# Antibody Fv variants against a DUF739 family protein

Target, a DUF739 family protein from Bacillota: MTFNYNKLRRKIIEKFSTQLAFSRAMRVSERTLSLKLNGKIYFTQDEIALATELLGIPQEEIQVYFFTSKVQDD

Starting Fv, numbered sequentially along each chain: VH: EVKLEESGAELVRPGASVTLSCAASGYTFTDFEMHWVKQPPVGGLEWIGTLSPDSGDTAYNQNFKGRATLTADKSSSTAYMELRSLTSEDSAVYYCTRDPYDEDTGYTYPIPGYWGQGTSVTVSS VL: DIQMTQSPSSLSASLGGKVTITCQSSQDIKNYLGWYQHKPGKGPRLLIHYASTLQPDIPSRFSGSGSGRDYSFSISNLEPEDTATYYCLQYFGVVDTFGAGTKLELK

The predicted pose of the binder on its target:
């Protein structure tokens, strides 16, 4: 299953201005973050928890940011 | 083989600027972020900042913000660091360095991994 | 900024022996710590990341351990090529910081 991270990407830019800045707060390289956002590798549960804390994402909105199916992209 | 070839030694006057270069080979330049690290004659190593060659995005140590500018030229696979308003405190060896790659996980780690040989900068009156 | 206190600043040891170097951070860094070897005229060499994970091609006589604020690095079966300066680096904070270094000399 592939996920659409467009909303997550917009939130990252809103809060951190760049993916590089967010990747440093996440303690991953920008390459690793880019692979995750492009659906090449998955976020771990710990990474989702940290990202939601850093971005101020409410627990009830996690599905919208991390689990939006790419098939529903239209 | 990953190689980072740094520019030659620099002798500069106080108040001047210097631009150091780091030519990368043996890997896809835009796939990895590049760090710059200072080694003063006395004391430990100091991280200056990080550049994403693909996006041009940068992150800086606050001690260098406003004085250091990190850039890259994708066509030549070369990273650059400009240091401005030099003082004797800037006399040091400066390294460029790339993140390591973990083949098992496919991750890179956001730390200095592969290092150039360094560029010596001497600031003298 | 997260400060790293590295000790000792220098030490001497015998071939075949063992040494231990420590780094203490000013706050919990959750194992986001690397160890480097630096020889004159060369760039530093990453030995260990994430406190205890050896880089490829690094001999197992190098090891790292610790957690929280307290981290250790050890070299066993010391060889002449181990003469170098060793540094820790924390990468938990958004600003990376190094320890002051430990100069190791072999007798």
């Amino acid at each position: 299953m592939t996920f659409n991270y467009n909303k997550l990407r917009r939130k990252i830019i809103e809060k951190f201005s760049t993916q590089l800045a967010f990747s440093r707060a996440m303690r991953v390289s920008e390459r690793t973050l880019s692979l995750k956002l492009n659906g090449k590798i998955y976020f771990t549960q710990d990474e989702i928890a940290l990202a939601t804390e850093l971005l101020g994402i409410p627990q009830e909105e996690i599905q919208v940011y991390f689990f939006t199916s790419k098939v529903q992209d239209d | 083989e990953v190689k980072l070839e740094e520019s030659g030694a620099e002798l500069v006057r106080p108040g001047a600027s210097v631009t150091l270069s780091c030519a990368a080979s043996g890997y896809t330049f835009t796939d990895f972020e590049m760090h710059w690290v200072k080694q003063p004659p006395v004391g430990g190593l100091e991280w200056i900042g990080t550049l994403s060659p693909d996006s041009g995005d940068t992150a800086y140590n606050q001690n260098f913000k406003g004085r250091a500018t990190l850039t890259a030229d994708k066509s030549s696979s070369t990273a650059y660091m400009e240091l401005r308003s030099l003082t004797s405190e800037d006399s040091a060896v400066y390294y460029c360095t790339r993140d390591p790659y973990d083949e098992d996980t496919g991750y890179t780690y956001p730390i200095p991994g592969y290092w150039g040989q360094g560029t010596s900068v001497t600031v003298s009156s | 900024d997260i400060q790293m206190t590295q000790s000792p600043s220098s030490l001497s040891a015998s071939l075949g022996g063992k040494v231990t170097i420590t780094c203490q951070s000013s706050q919990d860094i959750k194992n986001y710590l690397g160890w480097y070897q630096h020889k004159p005229g060369k760039g530093p060499r990453l030995l260990i990341h994430y406190a205890s994970t050896l880089q490829p091609d690094i001999p197992s006589r190098f090891s790292g351990s610790g957690s929280g604020r307290d981290y250790s690095f050890s070299i066993s079966n010391l060889e002449p090529e181990d003469t170098a300066t060793y540094y820790c680096l924390q990468y938990f904070g958004v600003v990376d910081t190094f320890g002051a270094g430990t100069k190791l000399e072999l007798k």

All structures and changes in binding described here came from computational prediction, and none was measured.

## Tyrosine in place of VH Thr58

VH Thr58, in CDR-H2, only grazed target Leu20. With tyrosine there, the variant ranked lower than the starting design, which remained the baseline. The ring made no closer contact, and the contacts did not explain the decline.

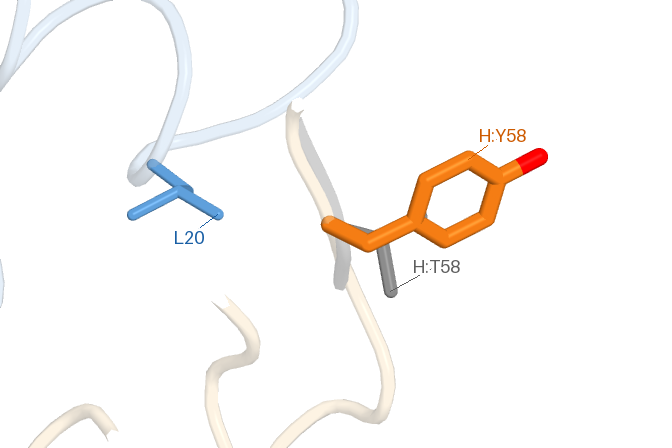
Tyrosine (orange) in place of VH Thr58 (gray), with target Leu20 (blue). The close-ups each come from a single predicted structure, whose polar contacts are dashed; only those that persist from model to model count as bonds in the text.

## Glutamate in place of VH Asp31

In CDR-H1, VH Asp31 formed a salt bridge with target Arg31. Lengthening the acid had little predicted effect, and the swap was dropped. The bridge disappeared, but VH Tyr101 and the VH Gly106 backbone engaged that arginine, perhaps compensating.

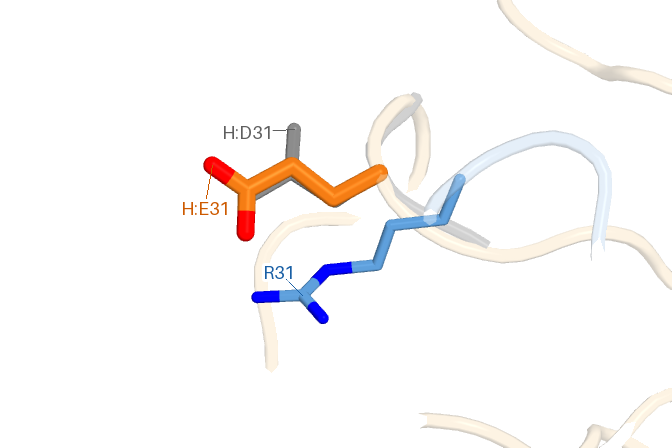
Glutamate in place of VH Asp31, with target Arg31.

## Isoleucine in place of VH Tyr109

VH Tyr109, in CDR-H3, lay in marginal contact with target Ser29. The isoleucine variant was expected to be a stronger binder and became the baseline. Isoleucine had no steady target contact, while VL Val94 gained packing against target Ala25, so any benefit was probably indirect.

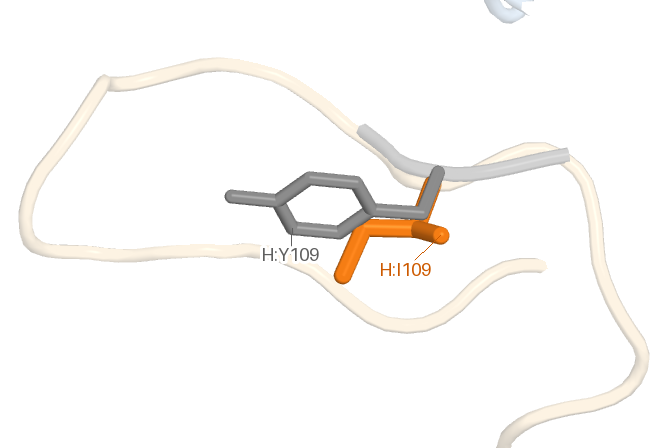
Isoleucine in place of VH Tyr109, with no target residue near enough to draw.

## Serine in place of VH Asp57

VH Asp57, in CDR-H2, rested against target Thr18 and Leu20, close to the like charge of Glu30. The predicted effect of serine was negative, so aspartate stayed. Serine removed the charge pairing but no longer reached Thr18, suggesting that reach mattered more than repulsion.

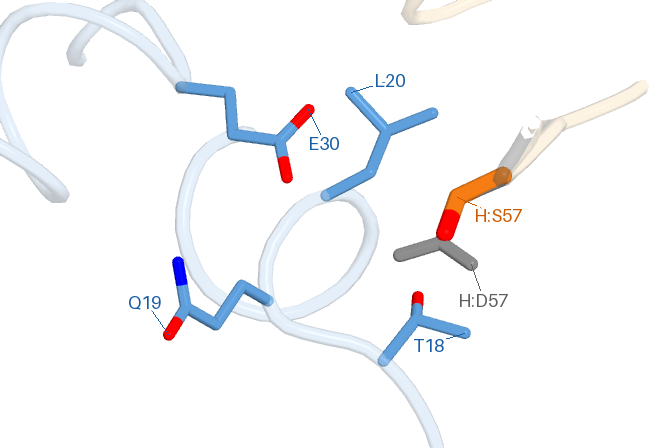
Serine in place of VH Asp57, with target Thr18, Gln19, Leu20 and Glu30.

## Histidine in place of VH Pro110

The ring of VH Pro110, in CDR-H3, lay against target Val28 and Ser29. Histidine ranked far lower and was discarded. It kept those contacts and reached target Arg27, but VH Thr108 lost hydrogen bonds to Ser29 and VH Tyr107 left target Ile41. Proline's rigidity probably helped to position these loop neighbours.

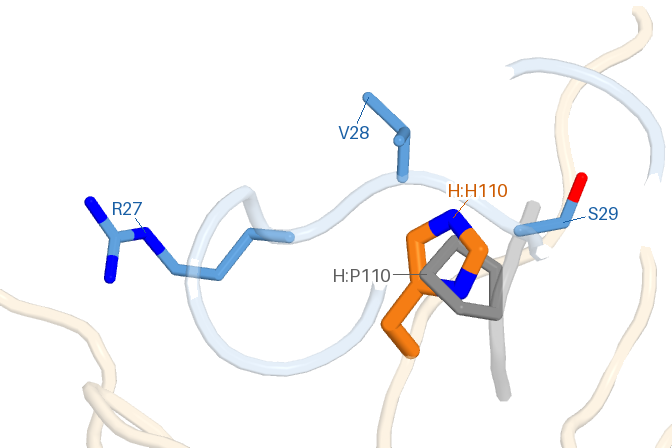
Histidine in place of VH Pro110, with target Arg27, Val28 and Ser29.

## Aspartate in place of VH Glu33

VH Glu33, in CDR-H1, touched target Ser29 and hydrogen-bonded to the Glu30 backbone. Shortening it to aspartate had a positive predicted effect, giving a new baseline. The bond survived, and VH Asp33 and Ser52 packed against Glu30, while VH Asp57 gained hydrogen bonds to the backbone of target Gln19 and Leu20. The shorter side chain may have let CDR-H2 settle closer, outweighing its own proximity to Glu30's charge.

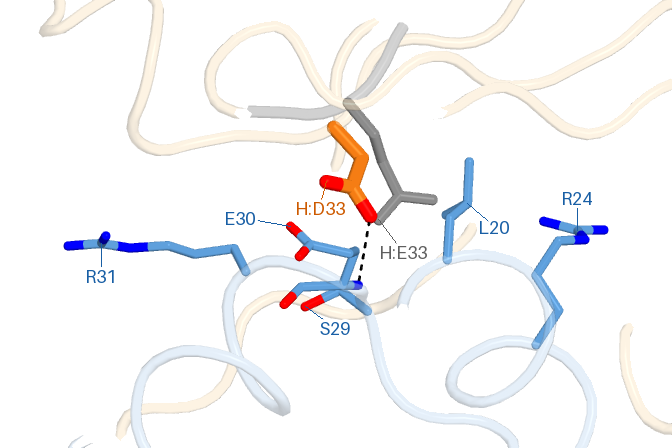
Aspartate in place of VH Glu33, with target Leu20, Arg24, Ser29, Glu30 and Arg31.

## Asparagine in place of VH Asp54

VH Asp54, in CDR-H2, had no steady target contact. Its amide counterpart ranked about level with the baseline and was not kept. Asparagine hydrogen-bonded to target Glu30 and Arg31, but VH Asp31 lost packing against Arg31, possibly offsetting the gain.

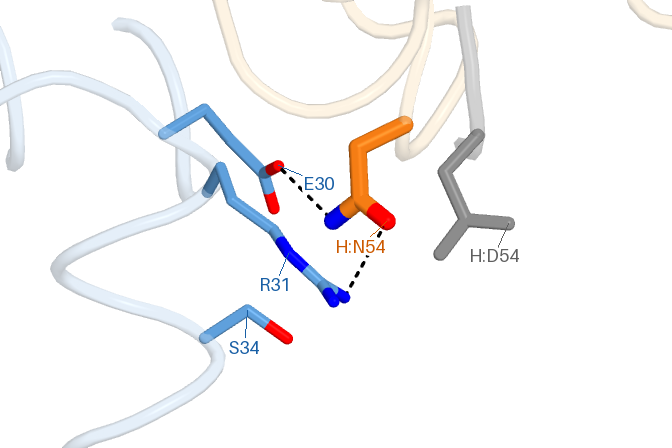
Asparagine in place of VH Asp54, with target Glu30, Arg31 and Ser34.

## Glycine in place of VH Asp99

In CDR-H3, VH Asp99 just brushed target Ser29. Glycine left predicted binding essentially unchanged, and the baseline stood. The faint contact vanished, suggesting that the side chain had contributed little.

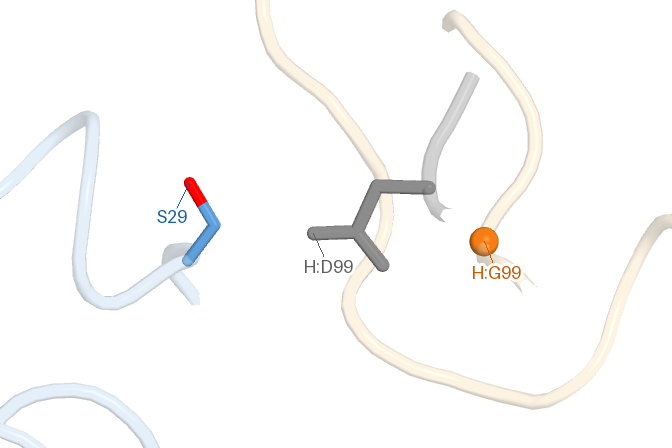
Glycine in place of VH Asp99, with target Ser29.

## Alanine in place of VH Thr50

VH Thr50, in CDR-H2, packed against target Leu20 and hydrogen-bonded to Arg24. The alanine variant was expected to be a weaker binder and was set aside. Alanine scarcely reached either residue, and VH Tyr107 lost hydrogen bonds to target Lys36 and Glu47. The missing hydroxyl, a partner for Arg24, was a likely cause.

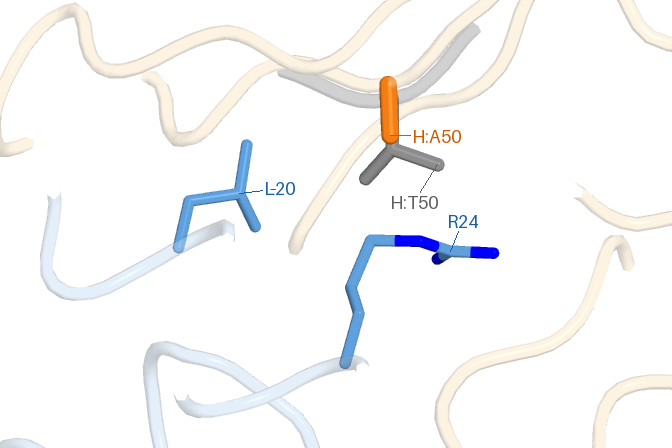
Alanine in place of VH Thr50, with target Leu20 and Arg24.

## Histidine, asparagine and proline in place of VH Asp57, VL Tyr32 and VL Val94

VH Asp57 bonded to the backbone of target Gln19 and Leu20. VL Tyr32 (CDR-L1) leaned on target Arg27, and VL Val94 (CDR-L3) touched target Ala25 and bonded through its backbone to Arg24. Together, the swaps ranked lower, and none was retained. Histidine traded the backbone bonds for one to Glu30, asparagine still touched Arg27, and proline kept the Arg24 bond but lost Ala25. No single swap could be blamed.

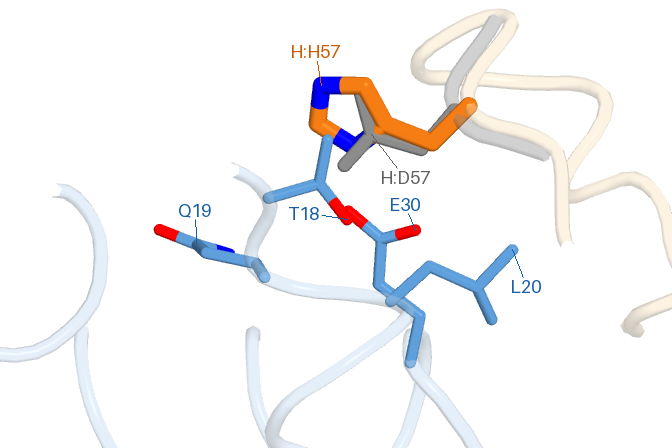
Histidine in place of VH Asp57, with target Thr18, Gln19, Leu20 and Glu30.

## Proline in place of VH Thr58

VH Thr58 still sat at the fringe of target Leu20. The predicted effect of proline was neutral, and threonine stayed. Proline was equally peripheral, and neighbouring VH Asp57 lost its bonds to the target backbone without evident cost.

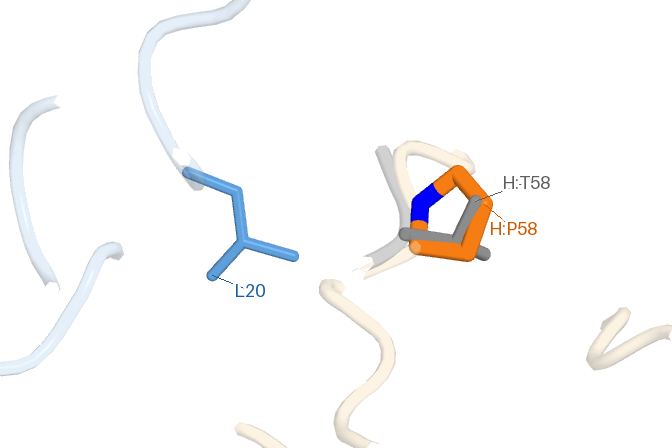
Proline in place of VH Thr58, with target Leu20.

## Glutamine in place of VL Phe92

VL Phe92, in CDR-L3, packed against target Arg27 and hydrogen-bonded to it through the backbone. Glutamine was expected to make a much weaker binder and was rejected. Both contacts persisted, but VL Lys30 now lay near the like-charged arginine. An aromatic face probably suited Arg27's flat, positive guanidinium group better than an amide did.

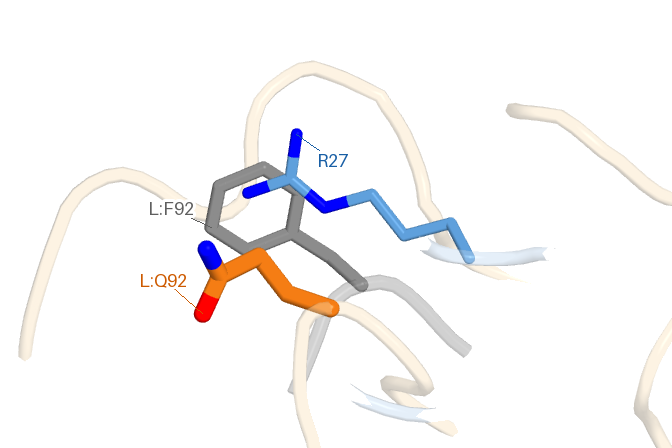
Glutamine in place of VL Phe92, with target Arg27.

## Asparagine, glycine and serine in place of VH Asp54, Asp99 and Pro100

Of these residues, only VH Asp99 touched the target, faintly, at Ser29. The combination ranked higher and became the baseline. VH Asn54 hydrogen-bonded to target Glu30 and packed against Arg31, while VH Gly99 and Ser100 made no steady contact. Elsewhere, VH Ser55 gained contact with Glu30 and VH Tyr107 with target Val28. The first two swaps had been neutral alone, so the gain may have come from serine or from the swaps acting together, perhaps by relaxing CDR-H3.

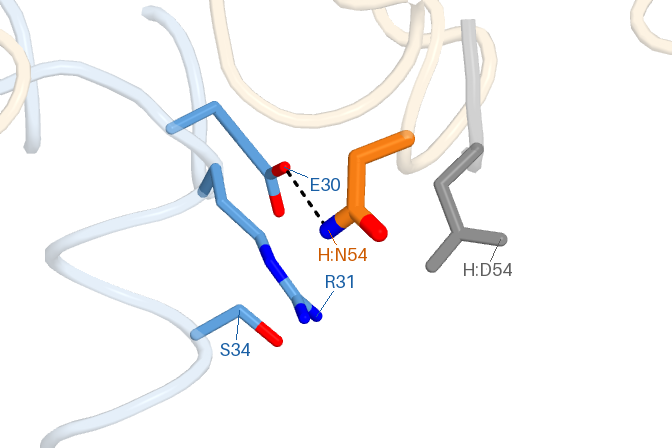
Asparagine in place of VH Asp54, with target Glu30, Arg31 and Ser34.

## Asparagine in place of VH Asp57

VH Asp57 still contacted target Thr18, Gln19 and Leu20, near Glu30. Asparagine ranked about the same and was not adopted. It preserved the packing and backbone bonds without the like-charge pairing, suggesting that shape counted more than charge here.

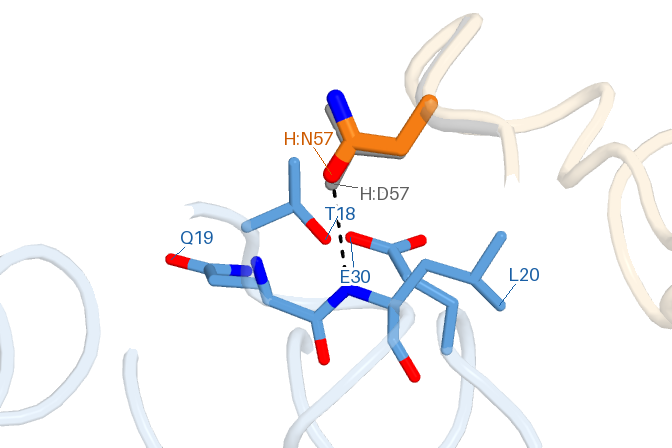
Asparagine in place of VH Asp57, with target Thr18, Gln19, Leu20 and Glu30.

## Isoleucine, leucine and valine in place of VH Ser55, VH Pro110 and VL Tyr32

VH Ser55 touched target Glu30, VH Pro110 lay against target Arg27 and Val28, and VL Tyr32 also met Arg27. The predicted effect was strongly negative, leaving the baseline unchanged. Isoleucine added contact with target Gln19, valine still touched Arg27, and leucine shifted to target Arg24. VH Trp47 lost its packing against Arg24, and VL Phe92 its bond to Arg27. Disturbance around both arginines was a plausible cause, though no swap was isolated.

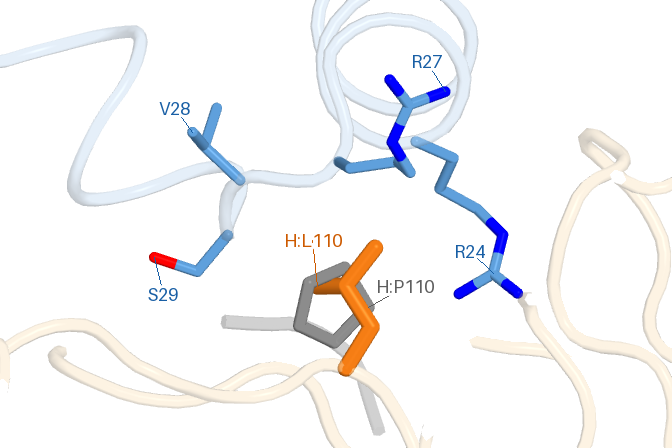
Leucine in place of VH Pro110, with target Arg24, Arg27, Val28 and Ser29.

## Serine, lysine and tyrosine in place of VH Asp33, Ser52 and Pro110

VH Asp33 and Ser52 hydrogen-bonded to target Glu30, while VH Pro110 rested against target Arg27 and Val28. This variant ranked far lower and was abandoned. It could not be placed reliably on the target, so its contacts offered no explanation.

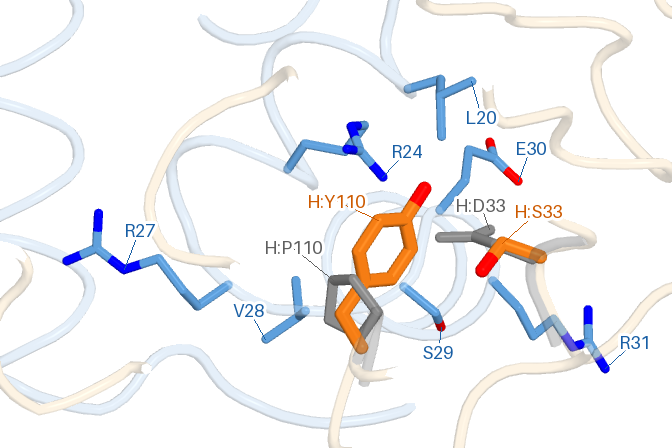
Tyrosine in place of VH Pro110 and serine in place of VH Asp33, laid onto the baseline's pose, with target residues including Arg27, Val28 and Glu30.

## Tyrosine in place of VH Pro110

Here VH Pro110, beside target Arg27 and Val28, was the only residue changed. A weaker binder was expected, and proline stayed. Tyrosine abandoned both contacts for target Arg24, again suggesting that a compact, rigid residue fitted best. The decline was smaller than in the preceding variant, implying that the other swaps there had added to the loss.

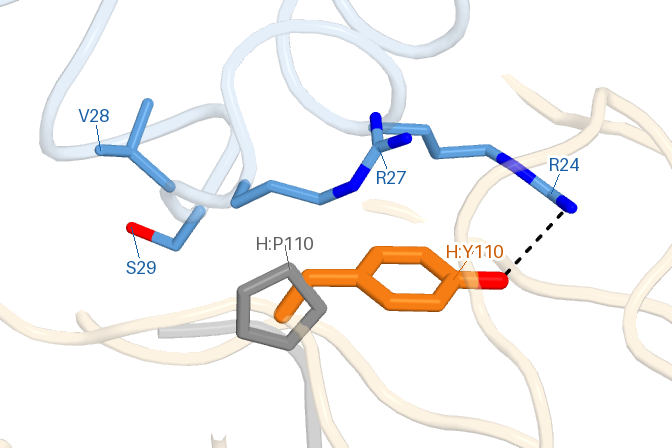
Tyrosine in place of VH Pro110, with target Arg24, Arg27, Val28 and Ser29.

## Serine in place of VH Thr50

VH Thr50 packed against target Leu20 and Arg24 and hydrogen-bonded to the latter. Serine made no appreciable difference to the ranking, so threonine remained. The packing went but the bond held, which, alongside the alanine result, pointed to the hydroxyl as the useful feature.

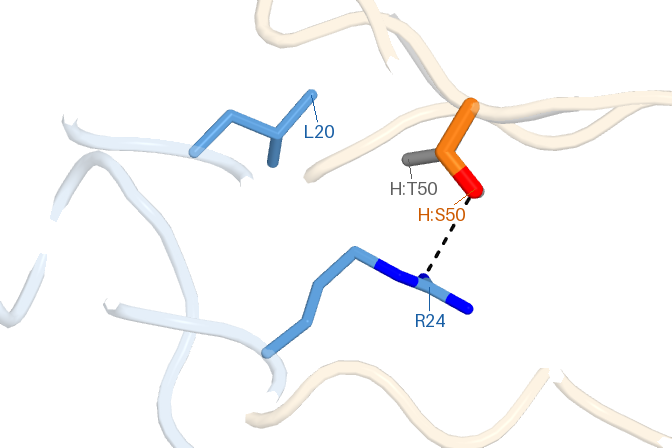
Serine in place of VH Thr50, with target Leu20 and Arg24.

## The final design and the target's preferences

The best design carried VH Asp33, Asn54, Gly99, Ser100 and Ile109, with VL unchanged. It ranked far higher than the start, and its interface was predicted with confidence.

Final sequence: VH: EVKLEESGAELVRPGASVTLSCAASGYTFTDFDMHWVKQPPVGGLEWIGTLSPNSGDTAYNQNFKGRATLTADKSSSTAYMELRSLTSEDSAVYYCTRGSYDEDTGYTIPIPGYWGQGTSVTVSS VL: DIQMTQSPSSLSASLGGKVTITCQSSQDIKNYLGWYQHKPGKGPRLLIHYASTLQPDIPSRFSGSGSGRDYSFSISNLEPEDTATYYCLQYFGVVDTFGAGTKLELK

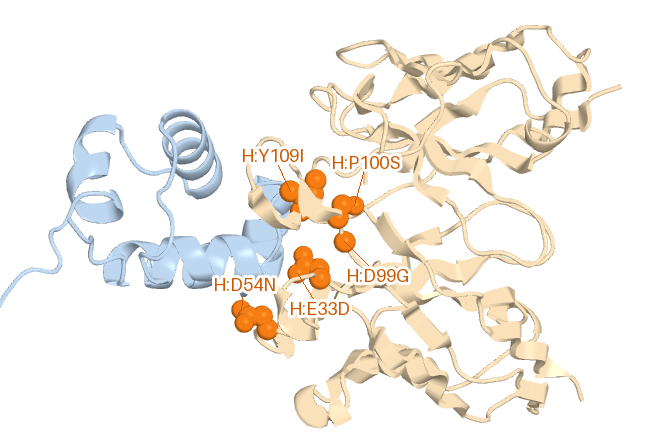
The final complex, with the target pale blue, the binder pale orange and side chains differing from the start as orange spheres.

The predictions favored a hydroxyl at VH 50 for target Arg24, which also met VH Trp47 and formed a salt bridge with VL Asp96. Target Arg27 was best served by an aromatic ring at VL 92. Around target Glu30, short polar residues were preferred: aspartate at VH 33, with serines at VH 52 and 55 and asparagine at VH 54 completing the modelled site. Aspartate or asparagine at VH 57 suited target Thr18 to Leu20.

In CDR-H3, the predictions favored isoleucine over tyrosine at VH 109 and proline at VH 110. VH Thr108 bonded to target Ser29 and Thr32, and VH Tyr107 to target Lys36 and Glu47, although neither was varied. The swaps to avoid, by these predictions, were bulky residues at VH 110, glutamine at VL 92, alanine at VH 50, serine at VH 57 and tyrosine at VH 58.